User: The target is a DUF2150 family protein: MNDSTELLDLQKRQQKHDKEHHRDIFTLPYPERMNHYVLHFSKYVGRMSRDYADDDMRIEQIEKTLADSFIVGLAAANTLNLDLQNELEKMFGLEANGVAEWGEALNPADDVMDSEELKEWLFTRMASPAGRMANAMESLDHMEPMNTREVLEEETVEIISDLLIAAENLGTDLEEILDERWTEIEEESIL

The starting minibinder is: MIRRSRRDKERDLETIEFLLENLYDVFEEADELYEEFEEAVEKNGEDGDGDQAEEFPKDEEKYDKKFDELRQEARELLEKIIEKLKKLR

Computed backbone of the complex, before any changes:
């Protein structure tokens, strides 16, 4: 029995969302779907840069960017057919069950980041994976698809890990902000 | 290095089920694409014009690429499923 939300539960929820609300993207081949998500990550890195420069930025705006980034990360992981639980265990050599436990396990020492440090950290951490994913998509016509897919897989997992750490440092209930954001998106796309 | 728990094995089975559902979805997408292709061929035949044969080569290449991409996705899914099954023995 699952006592807490696990990454697979979130992946399943996102896939249901995509099948019901984004069929125009969900039915596209993997390269076109990934290009869509890479552009969204680039947009969110741009927002993180502006948030970093804005001393008056409210924590709720940071949480919205975190939720949007996580949702696109889940969609990217599903498009790549990733087992996020297994990939995190492999990348970090750690075990955890639920998303809250993953946030603690990945970096408990970052408990001391204040909001200004977190904004800088998040922008710095997200810019490189977003750039490497964009480069992989640009090189798709000139490289073997397998090598491009491996880069996309690794950077997607890294992005998810960074977002789990960020949620832990904010003290944010990741499950709650994702559920609120899914609801908001689904209401906007209906009818 | 770390031994796998009973929960880890149960999670792997759940992941395999998820991947199998995704594989089924790939076959459904292929069926929908094939129906779209048949409609495109039927529409061009109703126009009955050899001068439009060039549009078929362009449309044919688009559909061929999409079918190839679906085939590659199915292969990737099968490889991931097989890998997880090997871990379960």
């Amino acid at each position: 029995m699952n006592d807490s939300t696990e990454l697979l539960d979130l992946q399943k929820r996102q896939q249901k969302h995509d099948k019901e609300h984004h069929r125009d993207i969900f039915t596209l081949p993997y390269p076109e779907r990934m290009n869509h998500y890479v552009l969204h990550f680039s947009k969110y890195v741009g927002r993180m840069s502006r948030d970093y420069a804005d001393d008056d930025m409210r924590i709720e705006q940071i949480e919205k960017t975190l939720a949007d980034s996580f949702i696109v990360g889940l969609a990217a992981a599903n498009t790549l057919n990733l087992d996020l639980q297994n990939e995190l265990e492999k990348m970090f050599g750690l075990e955890a069950n639920g998303v809250a436990e993953w946030g603690e396990a990945l970096n408990p020492a970052d408990d001391v980041m204040d909001s200004e440090e977190l904004k800088e950290w998040l922008f710095t951490r997200m810019a490189s994976p977003a750039g490497r994913m964009a480069n992989a998509m640009e090189s798709l016509d000139h490289m073997e698809p397998m090598n491009t897919r491996e880069v996309l897989e690794e950077e997607t997992v890294e992005i998810i890990s960074d977002l789990l750490i960020a949620a832990e440092n904010l003290g944010t209930d990741l499950e709650e902000i994702l559920d609120e954001r899914w609801t908001e998106i689904e209401e906007e796309s209906i009818l | 290095m770390i031994r796998r728990s009973r929960r880890d094995k149960e999670r792997d089975l759940e992941t395999i089920e998820f991947l199998l559902e995704n594989l089924y979805d790939v076959f459904e997408e292929a069926d929908e694409l094939y129906e779209e292709f048949e409609e495109a061929v039927e529409k061009n035949g109703e126009d009955g014009d050899g001068d439009q044969a060039e549009e078929f080569p362009k449309d044919e290449e688009k559909y061929d690429k999409k079918f190839d991409e679906l085939r590659q996705e199915a292969r990737e899914l099968l490889e991931k499923i097989i890998e997880k099954l090997k871990k379960l023995r």

Model: All structures and binding outcomes here are computed predictions, not laboratory measurements.

User: What does F18→Q + E69→R do to the binder?

Model: F18 lies against target L8, Q11, K12 and Q15, and E69 against target P29 and P31. The mutant is expected to be a weaker binder. It cannot be placed reliably, perhaps because glutamine cannot replace the ring's broad nonpolar surface, though either swap could be responsible.

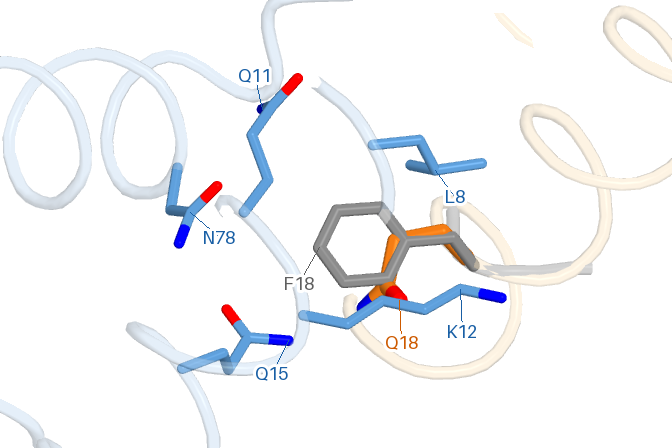
F18→Q overlaid on the earlier pose, with the old side chain gray, the new orange, and target L8, Q11, K12 and Q15 blue. Throughout, dashed lines are the polar contacts of just the one model drawn; a bond that most other predictions lack is treated as absent in the text.

User: And N22→L + K80→R?

Model: N22 hydrogen-bonds to target Q15 and N81; K80 touches target N81 and forms a salt bridge with E153. The pair is expected to hurt. The binding geometry becomes uncertain, but leucine's inability to make side-chain hydrogen bonds is a plausible cause.

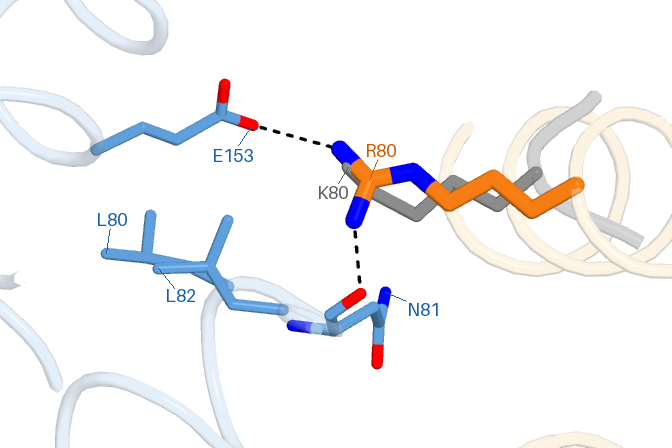
K80→R beside target N81 and E153.

User: What about R11→I + L19→I?

Model: R11 pairs with target E6, touches Q85 and hydrogen-bonds to N97, while L19 grazes target N81. This is expected to be a weaker binder. No dependable arrangement emerges, possibly because arginine's reach and charge are gone.

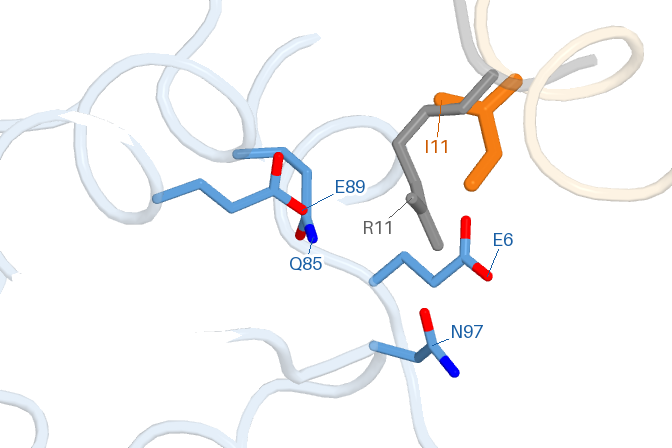
R11→I near target E6, Q85 and N97.

User: K80→E + K84→R?

Model: These lysines form salt bridges with target E153 and D83, respectively. Swapping them is expected to hurt. The new contacts are unresolved, although glutamate might repel target E153.

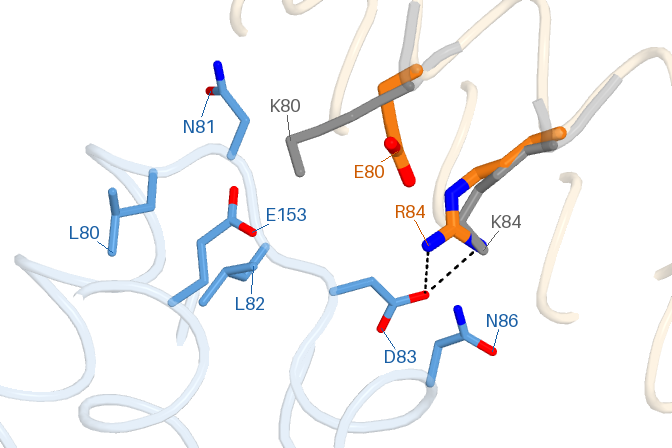
K80→E + K84→R near target N81, D83 and E153.

User: How does E76→V + L77→I fare?

Model: On the binder's second helix, E76 rests against target R149 and L77 against target N81. The mutant is expected to be a stronger binder and becomes the incumbent, the design that further swaps build on. Both contacts persist, while F18 gains target N78 and K84 loses its packing against target D83. The β-branched side chains may subtly reseat the helix.

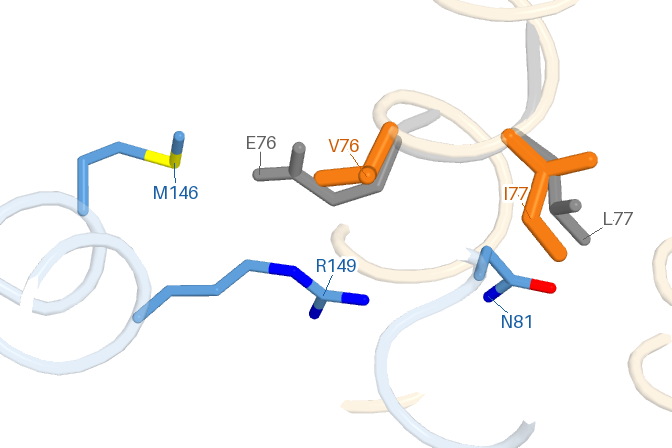
E76→V + L77→I beside target N81 and R149.

User: And R11→M + E29→A?

Model: R11 engages target E6, Q85 and N97, and E29 leans on target T27. These swaps are expected to hurt. Methionine only rests against target E6, and alanine scarcely reaches T27, so lost polar bonds, lost packing or both may matter.

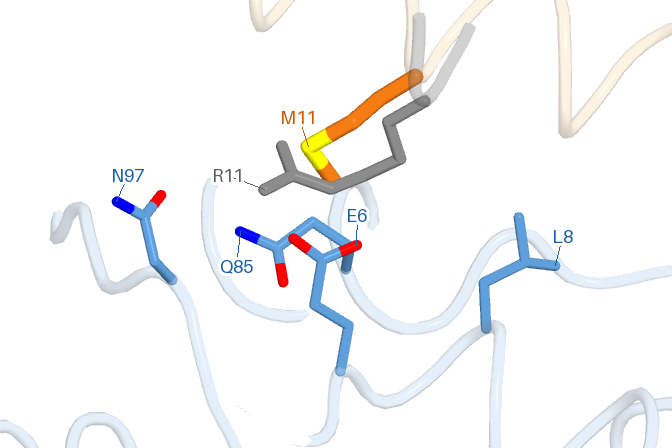
R11→M near target E6, Q85 and N97.

User: What of E14→K + T15→A + E29→Q + Q72→E?

Model: E14 pairs with target K12, T15 touches target D83, E29 touches target T27, and Q72 has no regular partner. The set is expected to help and is carried forward. K14 pairs with target D9, A15 skims target L8 and D83, Q29 keeps its contact, and E72 stays free. K84 also settles back against target D83. That may contribute, but no single swap can be credited.

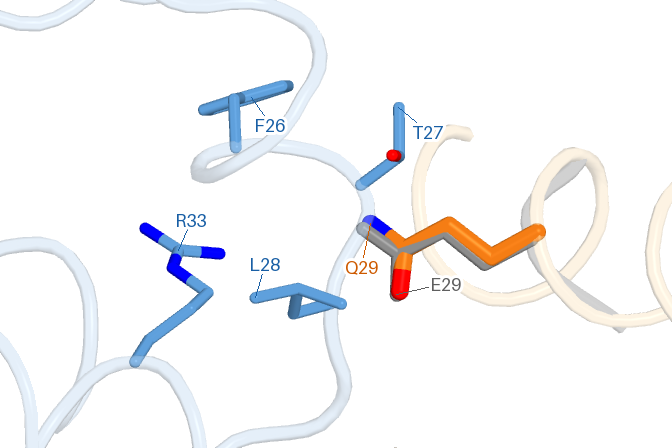
E29→Q beside target F26, T27 and L28.

User: R4→H + N22→T?

Model: R4, in a loop, makes no lasting contact; N22 bridges target Q15 and N81. The mutant is expected to be a weaker binder. H4 remains unengaged, and T22 bonds only to target Q15, suggesting that threonine is too short to span both partners.

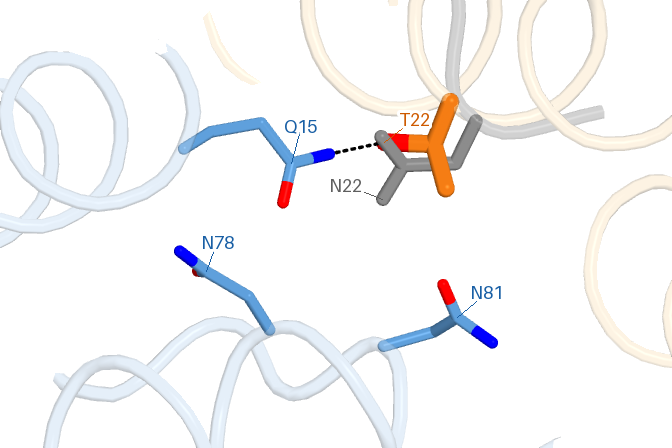
N22→T near target Q15, N78 and N81.

User: How about L19→T + E73→R?

Model: L19 sits against target N81, while E73 hydrogen-bonds to that residue and pairs with target R149. This is expected to be a much weaker binder. T19 loses contact, and R73 bonds to the backbone of target L28, close to the positive R33. Trading attraction for repulsion probably compounds the lost packing.

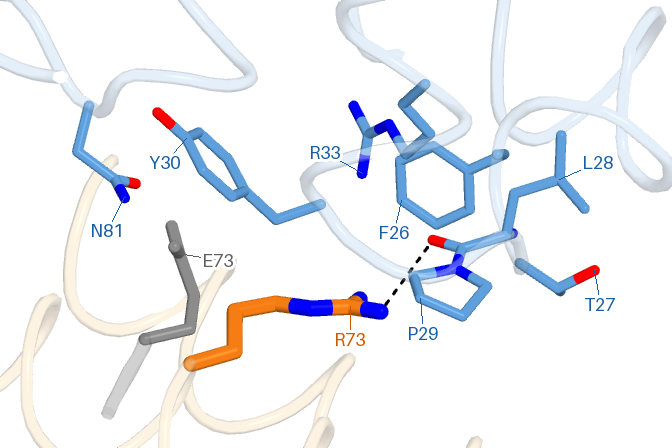
E73→R among target L28, Y30, R33 and N81.

User: And N22→S + K80→T?

Model: N22 bonds to target Q15 and N81, and K80 reaches target N81 and E153. The swaps are expected to hurt greatly. Serine only brushes its partners, threonine has none, and V76 leaves target R149. Both replacements seem too short, despite new contacts elsewhere.

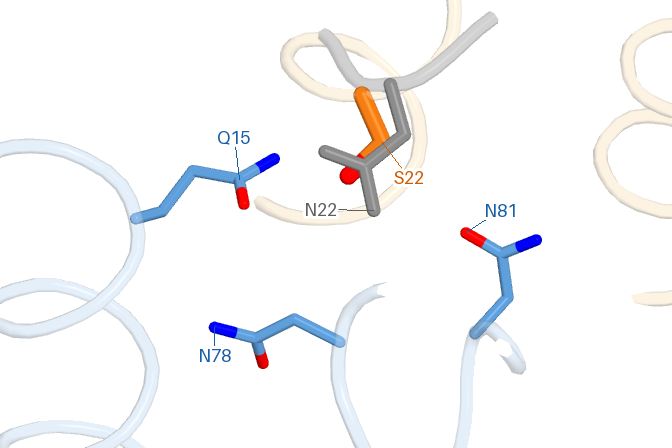
N22→S near target Q15, N78 and N81.

User: What happens with E32→V + E73→D?

Model: Binder E32 pairs with target R23, and E73 engages target N81 and R149. The mutant is expected to be a stronger binder and takes over as incumbent. V32 meets target T27, while D73 keeps the salt bridge and lies against target Y30. Binder K66 and L70 reach target P29, and K66 pairs with the target's own E32. Shorter side chains may allow a closer fit here.

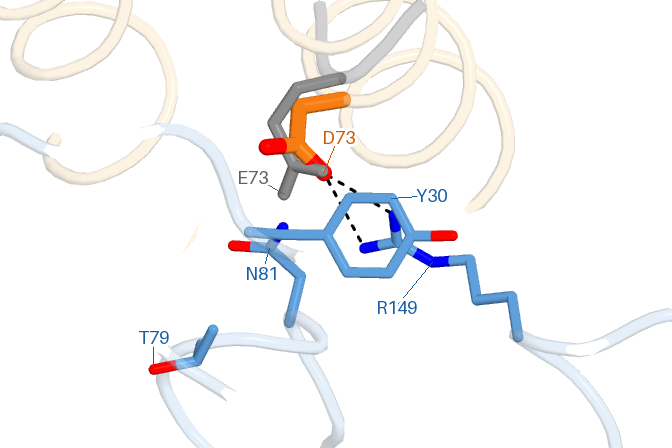
E73→D beside target Y30, N81 and R149.

User: R7→K + L19→H + K65→Y?

Model: R7 pairs with target D3 and E6 and touches N97; L19 contacts target N81, and K65 grazes target D141. The combination is expected to hurt. H19 retains its contact and Y65 finds target M143, but K7 loses both salt bridges. Lysine probably cannot mimic arginine's forked end.

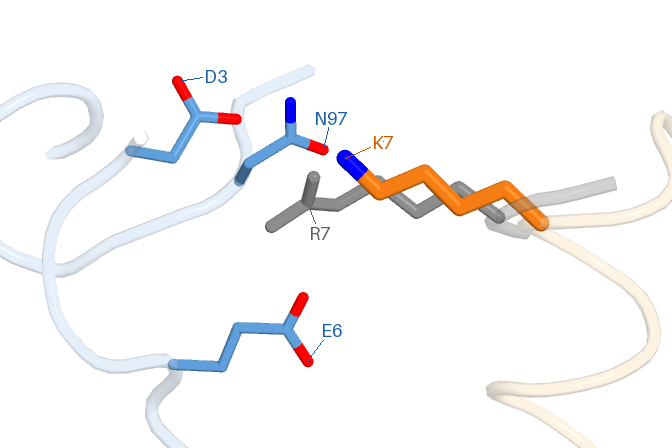
R7→K near target D3, E6 and N97.

User: What about K65→F + R71→E + V76→D?

Model: K65 skims target D141, R71 has no consistent partner, and V76 rests on target R149. These swaps are expected to help, giving a new incumbent. F65 lies against target M143, and E71 stays free. D76 adds a salt bridge to target R149 and a hydrogen bond to N81, despite the nearby negative E153. Both the nonpolar contact and the polar bonds could contribute.

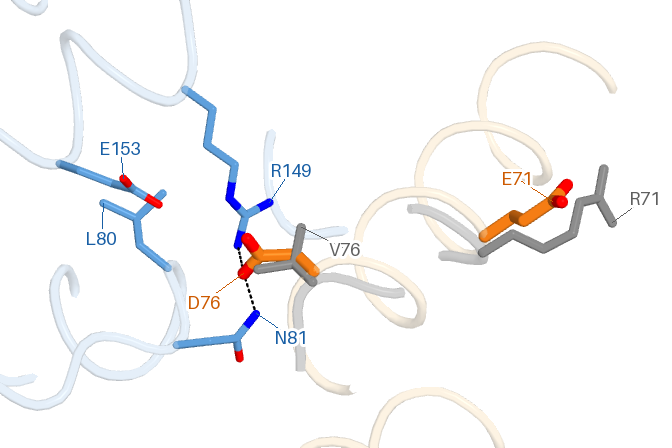
V76→D + R71→E with target N81, R149 and E153.

User: And K14→D + L19→Q + D68→K?

Model: K14 now only brushes target L8 and K12, L19 contacts target N81, and D68 is unengaged. The mutant is expected to be a weaker binder. D14 pairs with target K12, Q19 bonds to target N81's backbone, and K68 stays free. However, R11 leaves target E6 and N97 for D83, and N22 loses a bond to target N78's backbone. Those disruptions may outweigh the gains.

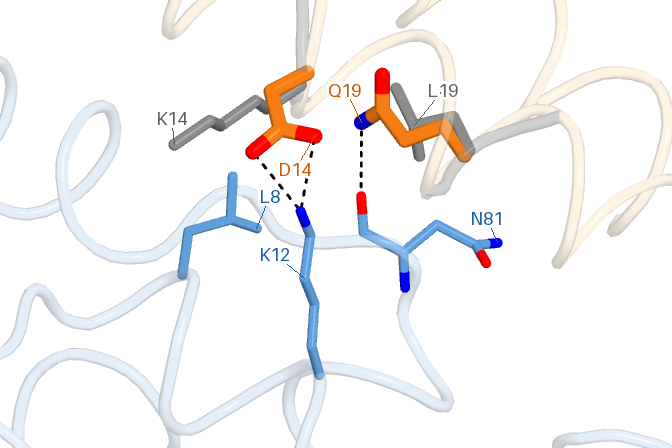
K14→D + L19→Q near target L8, K12 and N81.

User: E72→F + D73→N?

Model: E72 grazes target Y30, while D73 engages target Y30, N81 and R149. The pair is expected to hurt. F72 finds no partner, and N73 keeps only the hydrogen bond to target N81. Losing the charge opposite target R149 is a likely cause.

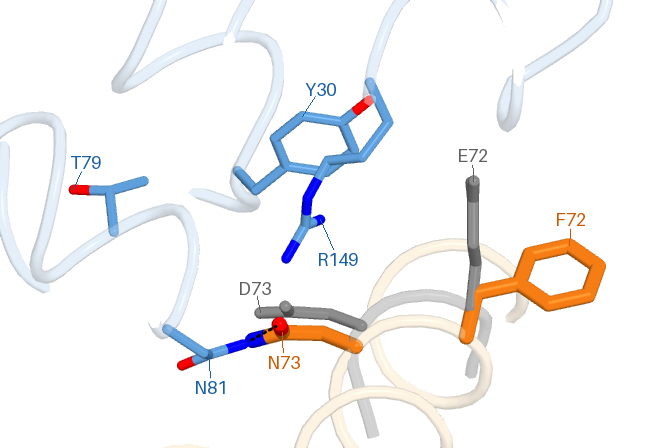
E72→F + D73→N near target Y30, N81 and R149.

User: Which design is best overall, and what does this target want?

Model: The incumbent is expected to be a much stronger binder than the start. It carries E14→K + T15→A + E29→Q + E32→V + K65→F + R71→E + Q72→E + E73→D + E76→D + L77→I.

Its sequence is: MIRRSRRDKERDLKAIEFLLENLYDVFEQADVLYEEFEEAVEKNGEDGDGDQAEEFPKDEEKYDFKFDELEEDARDILEKIIEKLKKLR

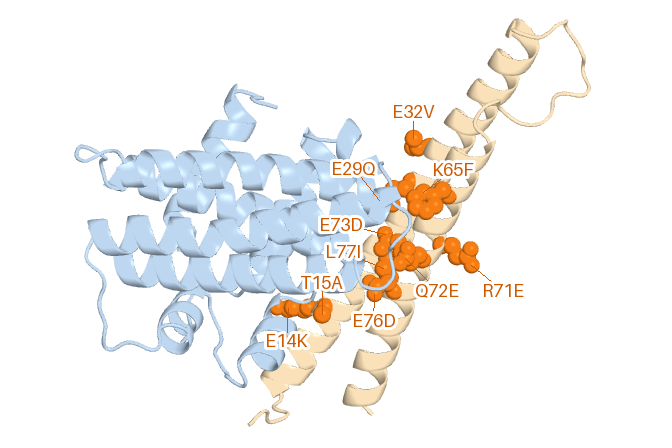
The whole complex, with the target pale blue, the binder pale orange and side chains changed from the start as orange spheres.

Because the swaps come in groups, individual preferences are inferences. On the binder's first helix, the predictions favor arginines at 7 and 11 facing target E6, an aromatic ring at 18 against target L8, K12 and Q15, leucine at 19 beside target N81, and asparagine at 22 bridging target Q15 and N81. Binder Q29 and V32 cover target T27.

On the second helix, they favor phenylalanine at 65 against target M143, short acidic side chains at 73 and 76 around target R149 and N81, isoleucine at 77, and lysines at 80 and 84 opposite target E153 and D83.

They disfavor combinations that replace those arginines, put polar residues at 18 or 19, remove the hydrogen bonds at 22, neutralize or reverse the charge at 73, or make 80 short or acidic.